User: The target is the co-chaperone HscB C-terminal oligomerisation domain-containing protein from Rhizoctonia solani.

Target sequence: MPGPPNQSVQKDKAAAANYSSFVNKGYETLKSPLRRAEYLLSLRGTEMGETDSLEDQHFIMEIMDTRESVEEAESRSDLEGLLADNNAQVQGEIDAISNAFDSGDLQTAKEASVRLKYRLGVTDSINARLHDM

Starting binder: ESIIEFAKRLIVKFLSRGRRLSRSDLEFIAEIAKAIMGDDPEEVAAVEAIIEEDLDRIDRRRDDD

Computed backbone of the complex, before any changes:
Amino acid sequence: MPGPPNQSVQKDKAAAANYSSFVNKGYETLKSPLRRAEYLLSLRGTEMGETDSLEDQHFIMEIMDTRESVEEAESRSDLEGLLADNNAQVQGEIDAISNAFDSGDLQTAKEASVRLKYRLGVTDSINARLHDM
Amino acid sequence: ESIIEFAKRLIVKFLSRGRRLSRSDLEFIAEIAKAIMGDDPEEVAAVEAIIEEDLDRIDRRRDDD
């Protein structure tokens, strides 16, 4: 029975936290909800345009603070911690988008989708730093 | 620190580290620079000058090697 190797493989993935394997798989998985949200909004005549700016100054300052922390990180462990924190935020926005669509609240879905876009950008920045380490 | 001051400091920090910026870093820097551009044309020109000067400096260093 190959069950024990599966548990070892999951531990090895987390322990290795290898840039190539972890980054590619996790990143593609997280981008699907954003692409789905963009499609669903377009069907309702609501679009996430390139000119949609985030007007929430608090959120933008939080993103700037996070990107500064990514740039200042000095170790792989620091970057992996930032990635874990950011992934939790990404999941929160994915859940918010799903809930907003379930309730027909297209404006809330759009706002959460914009926030998700910025959080995925942080994911990209962290992965780039991990690659260069 | 105001959001504009933070944005300018962050742009300078990214450009002065000497490492190659990712596409995501460049896209984010462009986004916050656009936000600043909408607020004050003189500030826009200052931010653009800093970005261009730093990119030129980086290019000149590579040419010297």

Model: All structures and binding effects here come from computation rather than measurement.

User: If a binder with F14→I and D25→E were built, would it beat the starting design?

Model: Probably not; it is predicted to fall far short. Binder F14 lies against target R67 and E71, while D25 forms a salt bridge with target R67 and a hydrogen bond with S125. The mutant has no reliably modelled placement, and neither change can be blamed individually. The starting design remains the current lead.

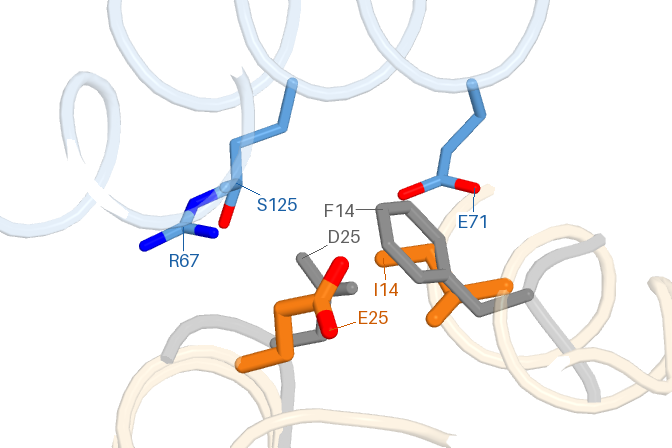
F14→I and D25→E near target R67, E71 and S125, with old side chains gray, new ones orange and target residues blue. These views use one predicted model apiece and draw its polar contacts as dashes; a bond that most other predictions lack is treated as absent in the text.

User: Does binding get worse or better with L10→F?

Model: Better, most likely. In the binder's first helix, L10 contacts target M64 and E68; phenylalanine keeps both and reaches R67. The broader ring probably covers this surface more fully. Nearby contacts shift, with binder A7 meeting target M64 and binder K13 losing its salt bridge to target E68. This mutant becomes the current lead.

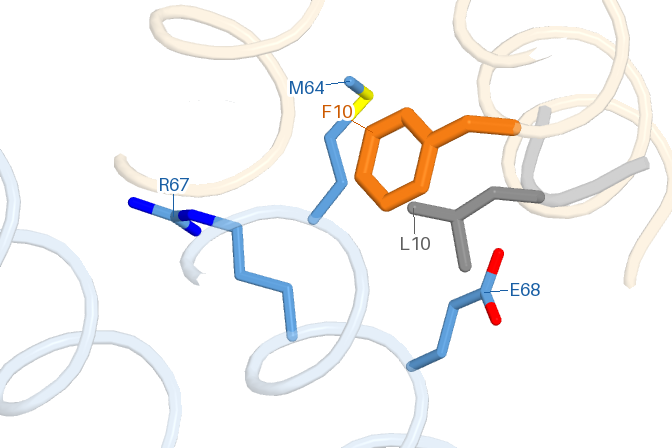
L10→F beside target M64, R67 and E68.

User: Would F28→V disrupt binding?

Model: Yes, severely, according to the prediction. From the second helix, binder F28 nestles among target I60, I63, M64, R67 and Y118. Valine is probably too short to fill this largely hydrophobic site, and no dependable binding arrangement emerges.

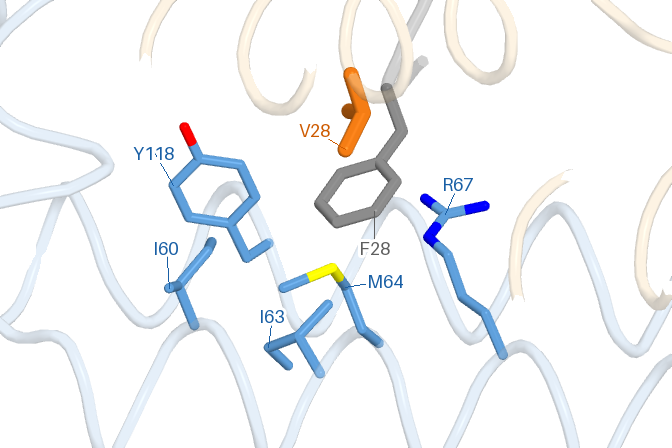
F28→V, overlaid on the earlier pose, with target I60, I63, M64, R67 and Y118.

User: Would an I36→Y mutant outdo the current lead?

Model: Most likely, yes. Binder I36, late in the second helix, only grazes target L54, whereas tyrosine rests against it. The extra reach plausibly explains the predicted gain, and Y36 is carried forward.

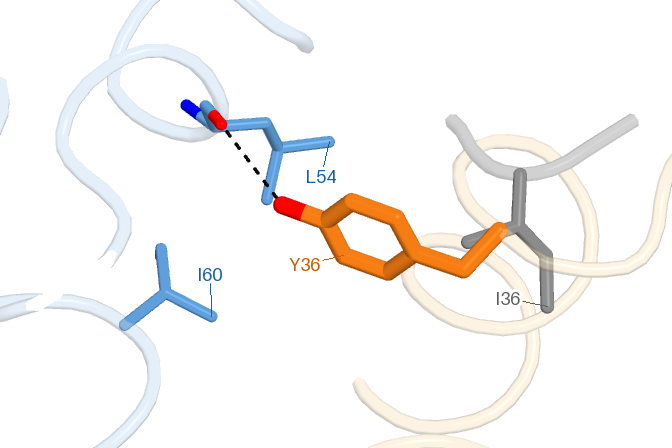
I36→Y near target L54 and I60.

User: Is binding worse or better with I3→D and F10→G?

Model: Much worse, most likely. Binder I3 contacts target Q57 and M61, and F10 covers target M64, R67 and E68. The mutant finds no convincing placement. Both changes remove hydrophobic surface, and glycine can destabilize a helix, but their effects cannot be separated.

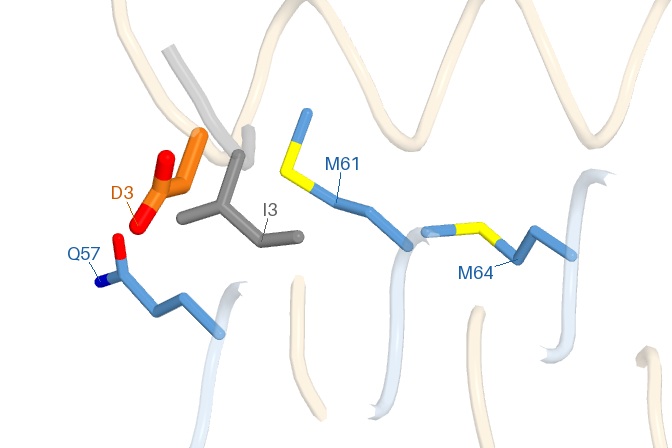
I3→D, overlaid on the earlier pose, with target Q57, M61 and M64.

User: Would A35→H disturb binding?

Model: No, predicted binding is about the same. Alanine and histidine both touch target L54 from the second helix, so the larger side chain seems to add little. The current lead keeps A35.

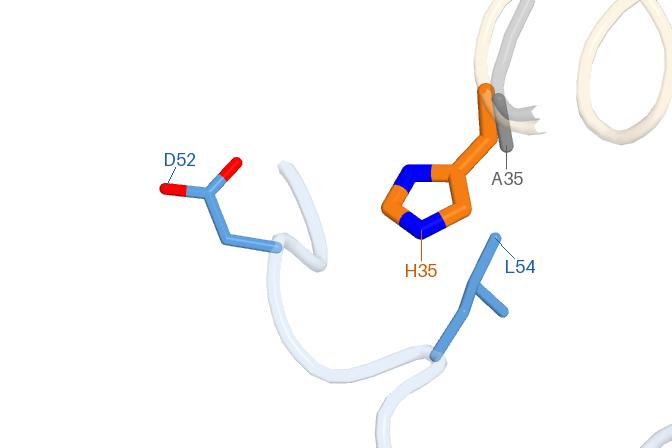
A35→H near target D52 and L54.

User: Would E31→K beat the current lead?

Model: Probably not; they are predicted to be even. Binder E31, in the second helix, leans on target Y118 and hydrogen-bonds to it. Lysine gives that up and brings positive charge near target K117, apparently at little cost. E31 stays.

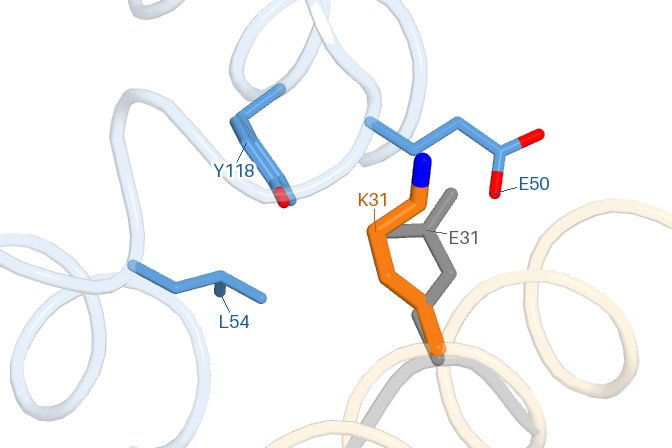
E31→K near target E50, L54 and Y118.

User: Does R19→H make binding worse or better?

Model: Most likely neither. In the binder's loop, R19 forms a salt bridge with target E71 but lies against the similarly charged R129. Histidine hydrogen-bonds to E71 and leaves R129, so lost attraction and relieved repulsion may cancel. R19 stays.

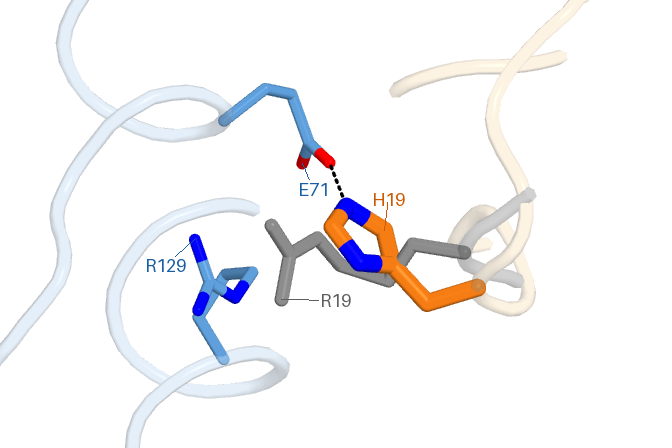
R19→H beside target E71 and R129.

User: Would A35→H together with V44→L disrupt binding?

Model: No, the pair is predicted to enhance it. Binder position 35 still touches target L54, and position 44, in the third helix, has no lasting target contact with either residue. Binder F28 and I32 gain contact with target I60, while Y36 stops resting against target L54. Since A35→H alone was neutral, L44 may adjust how the helices sit, by itself or with H35. Both changes enter the current lead.

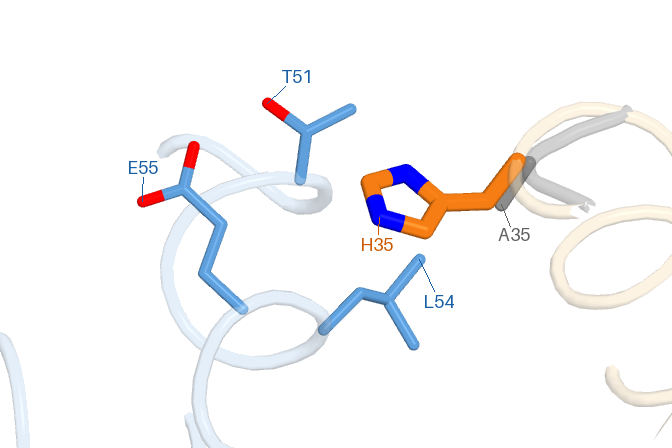
A35→H near target T51, L54 and E55.

User: Would a mutant with F6→K and S22→D bind more strongly?

Model: Probably not; the prediction has it level with the current lead. Like phenylalanine, binder K6 lies against target M61 and M64, and it adds a salt bridge to D65. In the loop, S22 skims target S125 and A128, while D22 settles against A128. Binder F28 and I32 lose target I60, perhaps offsetting any gain. Neither change is kept.

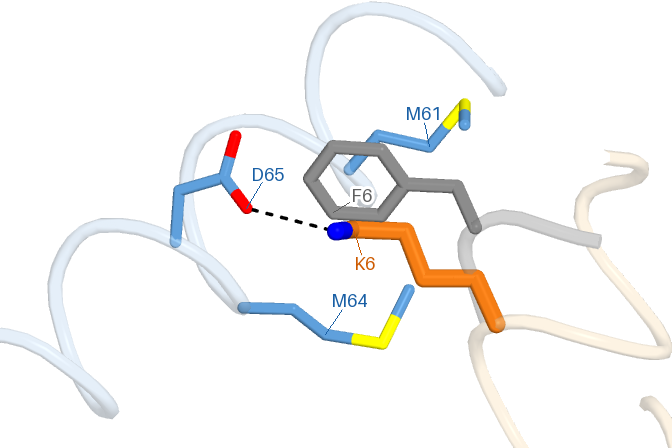
F6→K beside target M61, M64 and D65.

User: Is binding worse or better with D25→T?

Model: Far worse, most likely. Binder D25, in the second helix, pairs with target R67 and hydrogen-bonds to S125, despite lying near the negative E71. Threonine offers only hydrogen bonds, to R67 and E71, and binder R17 and R19 lose their salt bridges to target E71. The aspartate probably holds this charged network in position.

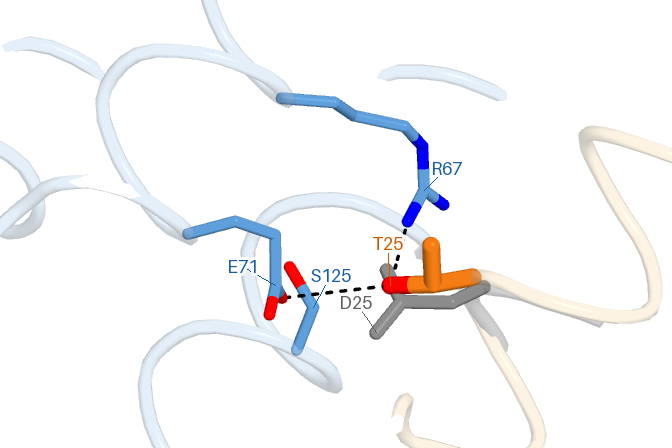
D25→T beside target R67, E71 and S125.

User: Would E31→K disrupt binding now that H35 and L44 are in place?

Model: No, binding looks undisturbed in the prediction. Binder E31 now forms a salt bridge with target K117 and a hydrogen bond with Y118, but sits near the negative E50. Lysine reverses this, pairing with E50 and approaching K117, while touching L54 and Y118. Either charge seems to meet both attraction and repulsion, and E31 stays.

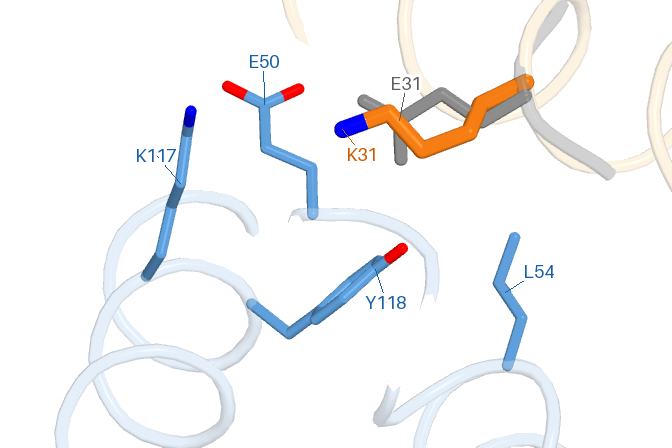
E31→K among target E50, L54, K117 and Y118.

User: Would an R17→S mutant beat the current lead?

Model: Probably not; they are expected to be even. Binder R17 lies along target E71 and forms a salt bridge with it. Serine substitutes a hydrogen bond, which seems to suffice in this loop. R17 is retained.

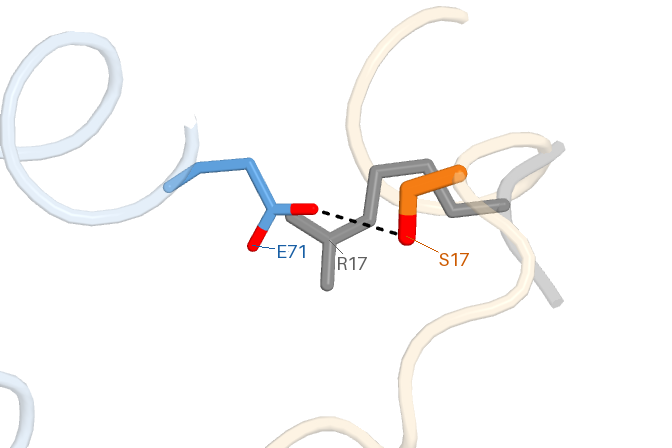
R17→S beside target E71.

User: Do D25→T and D63→A together make binding worse or better?

Model: Worse, most likely. Binder T25 hydrogen-bonds to target R67, lacking aspartate's salt bridge and its bond to S125, and binder F28 and I32 lose target I60. Position 63, in the binder's third helix, makes no sustained target contact either way. D25→T is the likelier cause, given its predicted effect alone.

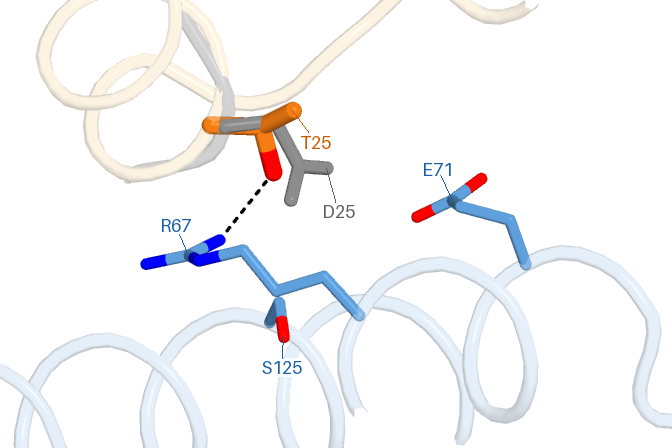
D25→T near target R67, E71 and S125.

User: Would D63→A alone disrupt binding?

Model: No, predicted binding is essentially unchanged. Neither aspartate nor alanine engages the target steadily, which supports attributing the previous loss to D25→T. The current lead keeps D63.

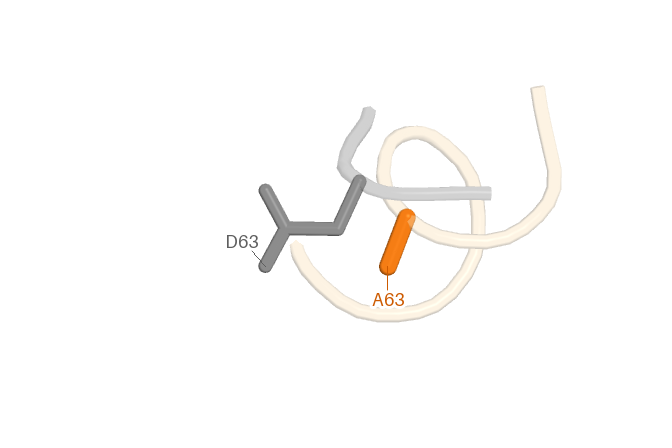
D63→A, with no target residue close enough to draw.

User: Would E31→Q outperform the current lead?

Model: Probably not; the two are predicted to tie. Glutamine only brushes target L54 and Y118, giving up glutamate's bonds to K117 and Y118 along with its repulsion from E50. Charge seems optional at binder position 31, and E31 stays.

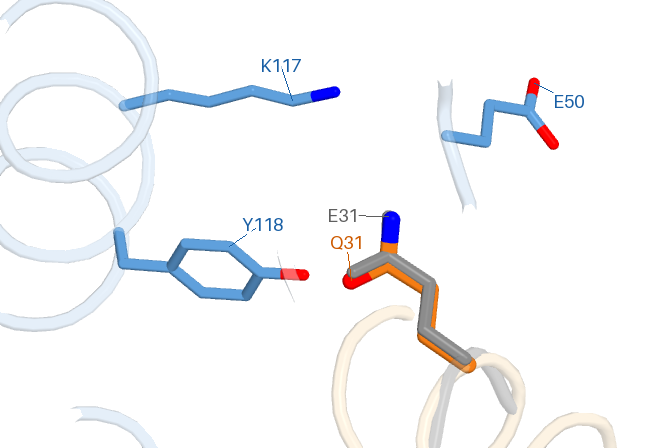
E31→Q near target E50, K117 and Y118.

User: Does binding get worse or better with K13→G?

Model: Most likely neither. Binder K13, in the first helix, touches target E68 and forms a salt bridge with E72; glycine does neither. Binder R17 switches from target E71 to E72, possibly compensating. K13 is retained.

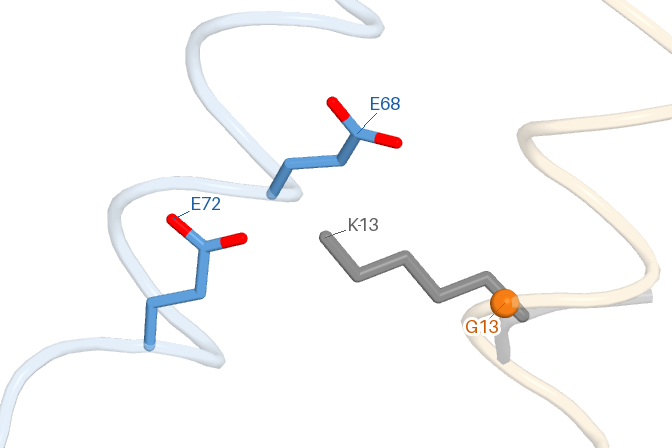
K13→G near target E68 and E72.

User: Would F28→D disrupt binding?

Model: Yes, the predicted loss is large. Aspartate still touches target R67 and Y118, and gains a salt bridge to R67, but loses phenylalanine's contacts with I60, I63 and M64. Binder Y36 reaches target I60 instead. As with valine, the likely problem is an underfilled hydrophobic site, which the salt bridge does not make up for.

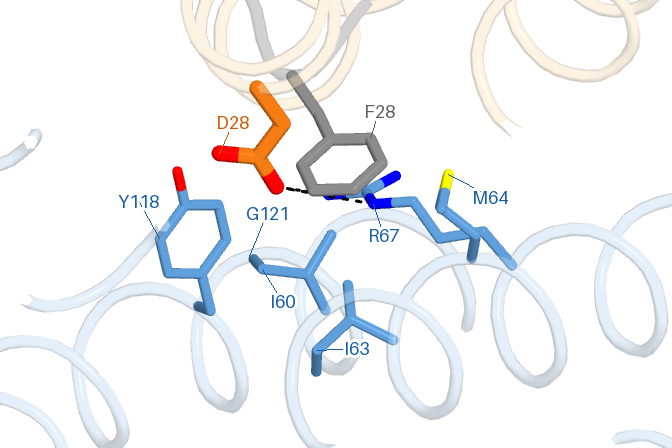
F28→D among target I60, I63, M64, R67, Y118 and G121.

User: Which design is best overall?

Model: The one carrying L10→F, A35→H, I36→Y and V44→L. It is predicted to bind far better than the starting design, with a confidently modelled interface in which binder Y36 now hydrogen-bonds to the backbone of target L54.

Final binder: ESIIEFAKRFIVKFLSRGRRLSRSDLEFIAEIAKHYMGDDPEELAAVEAIIEEDLDRIDRRRDDD

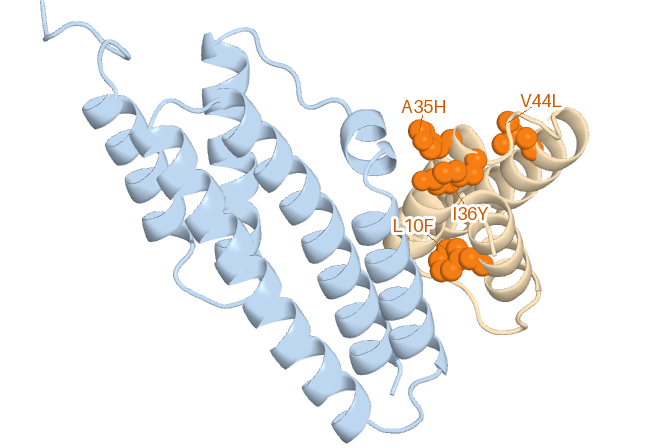
The final complex, with the target pale blue, the binder pale orange and side chains that differ from the start as orange spheres.

User: What does this target want from a binder?

Model: The predictions favor aromatic side chains around target M64 and R67: binder F28 filling the site lined by I60, I63 and Y118, and F10 reaching across to E68. They also favor aspartate at binder position 25, paired with target R67 and S125, and tyrosine at 36 near target L54. H35 helps only in company with L44, which was never tried alone. Binder I3 and F14 are sensible to keep, though each was replaced only alongside another change.

Binder positions 13, 17, 19 and 31 each tolerate losing their charge, and 6 accepts lysine alongside D22, with no predicted gain. The predictions argue against small or charged residues at 28, threonine at 25, stripping the hydrophobic side chains from 3 and 10 together, and combining I14 with E25.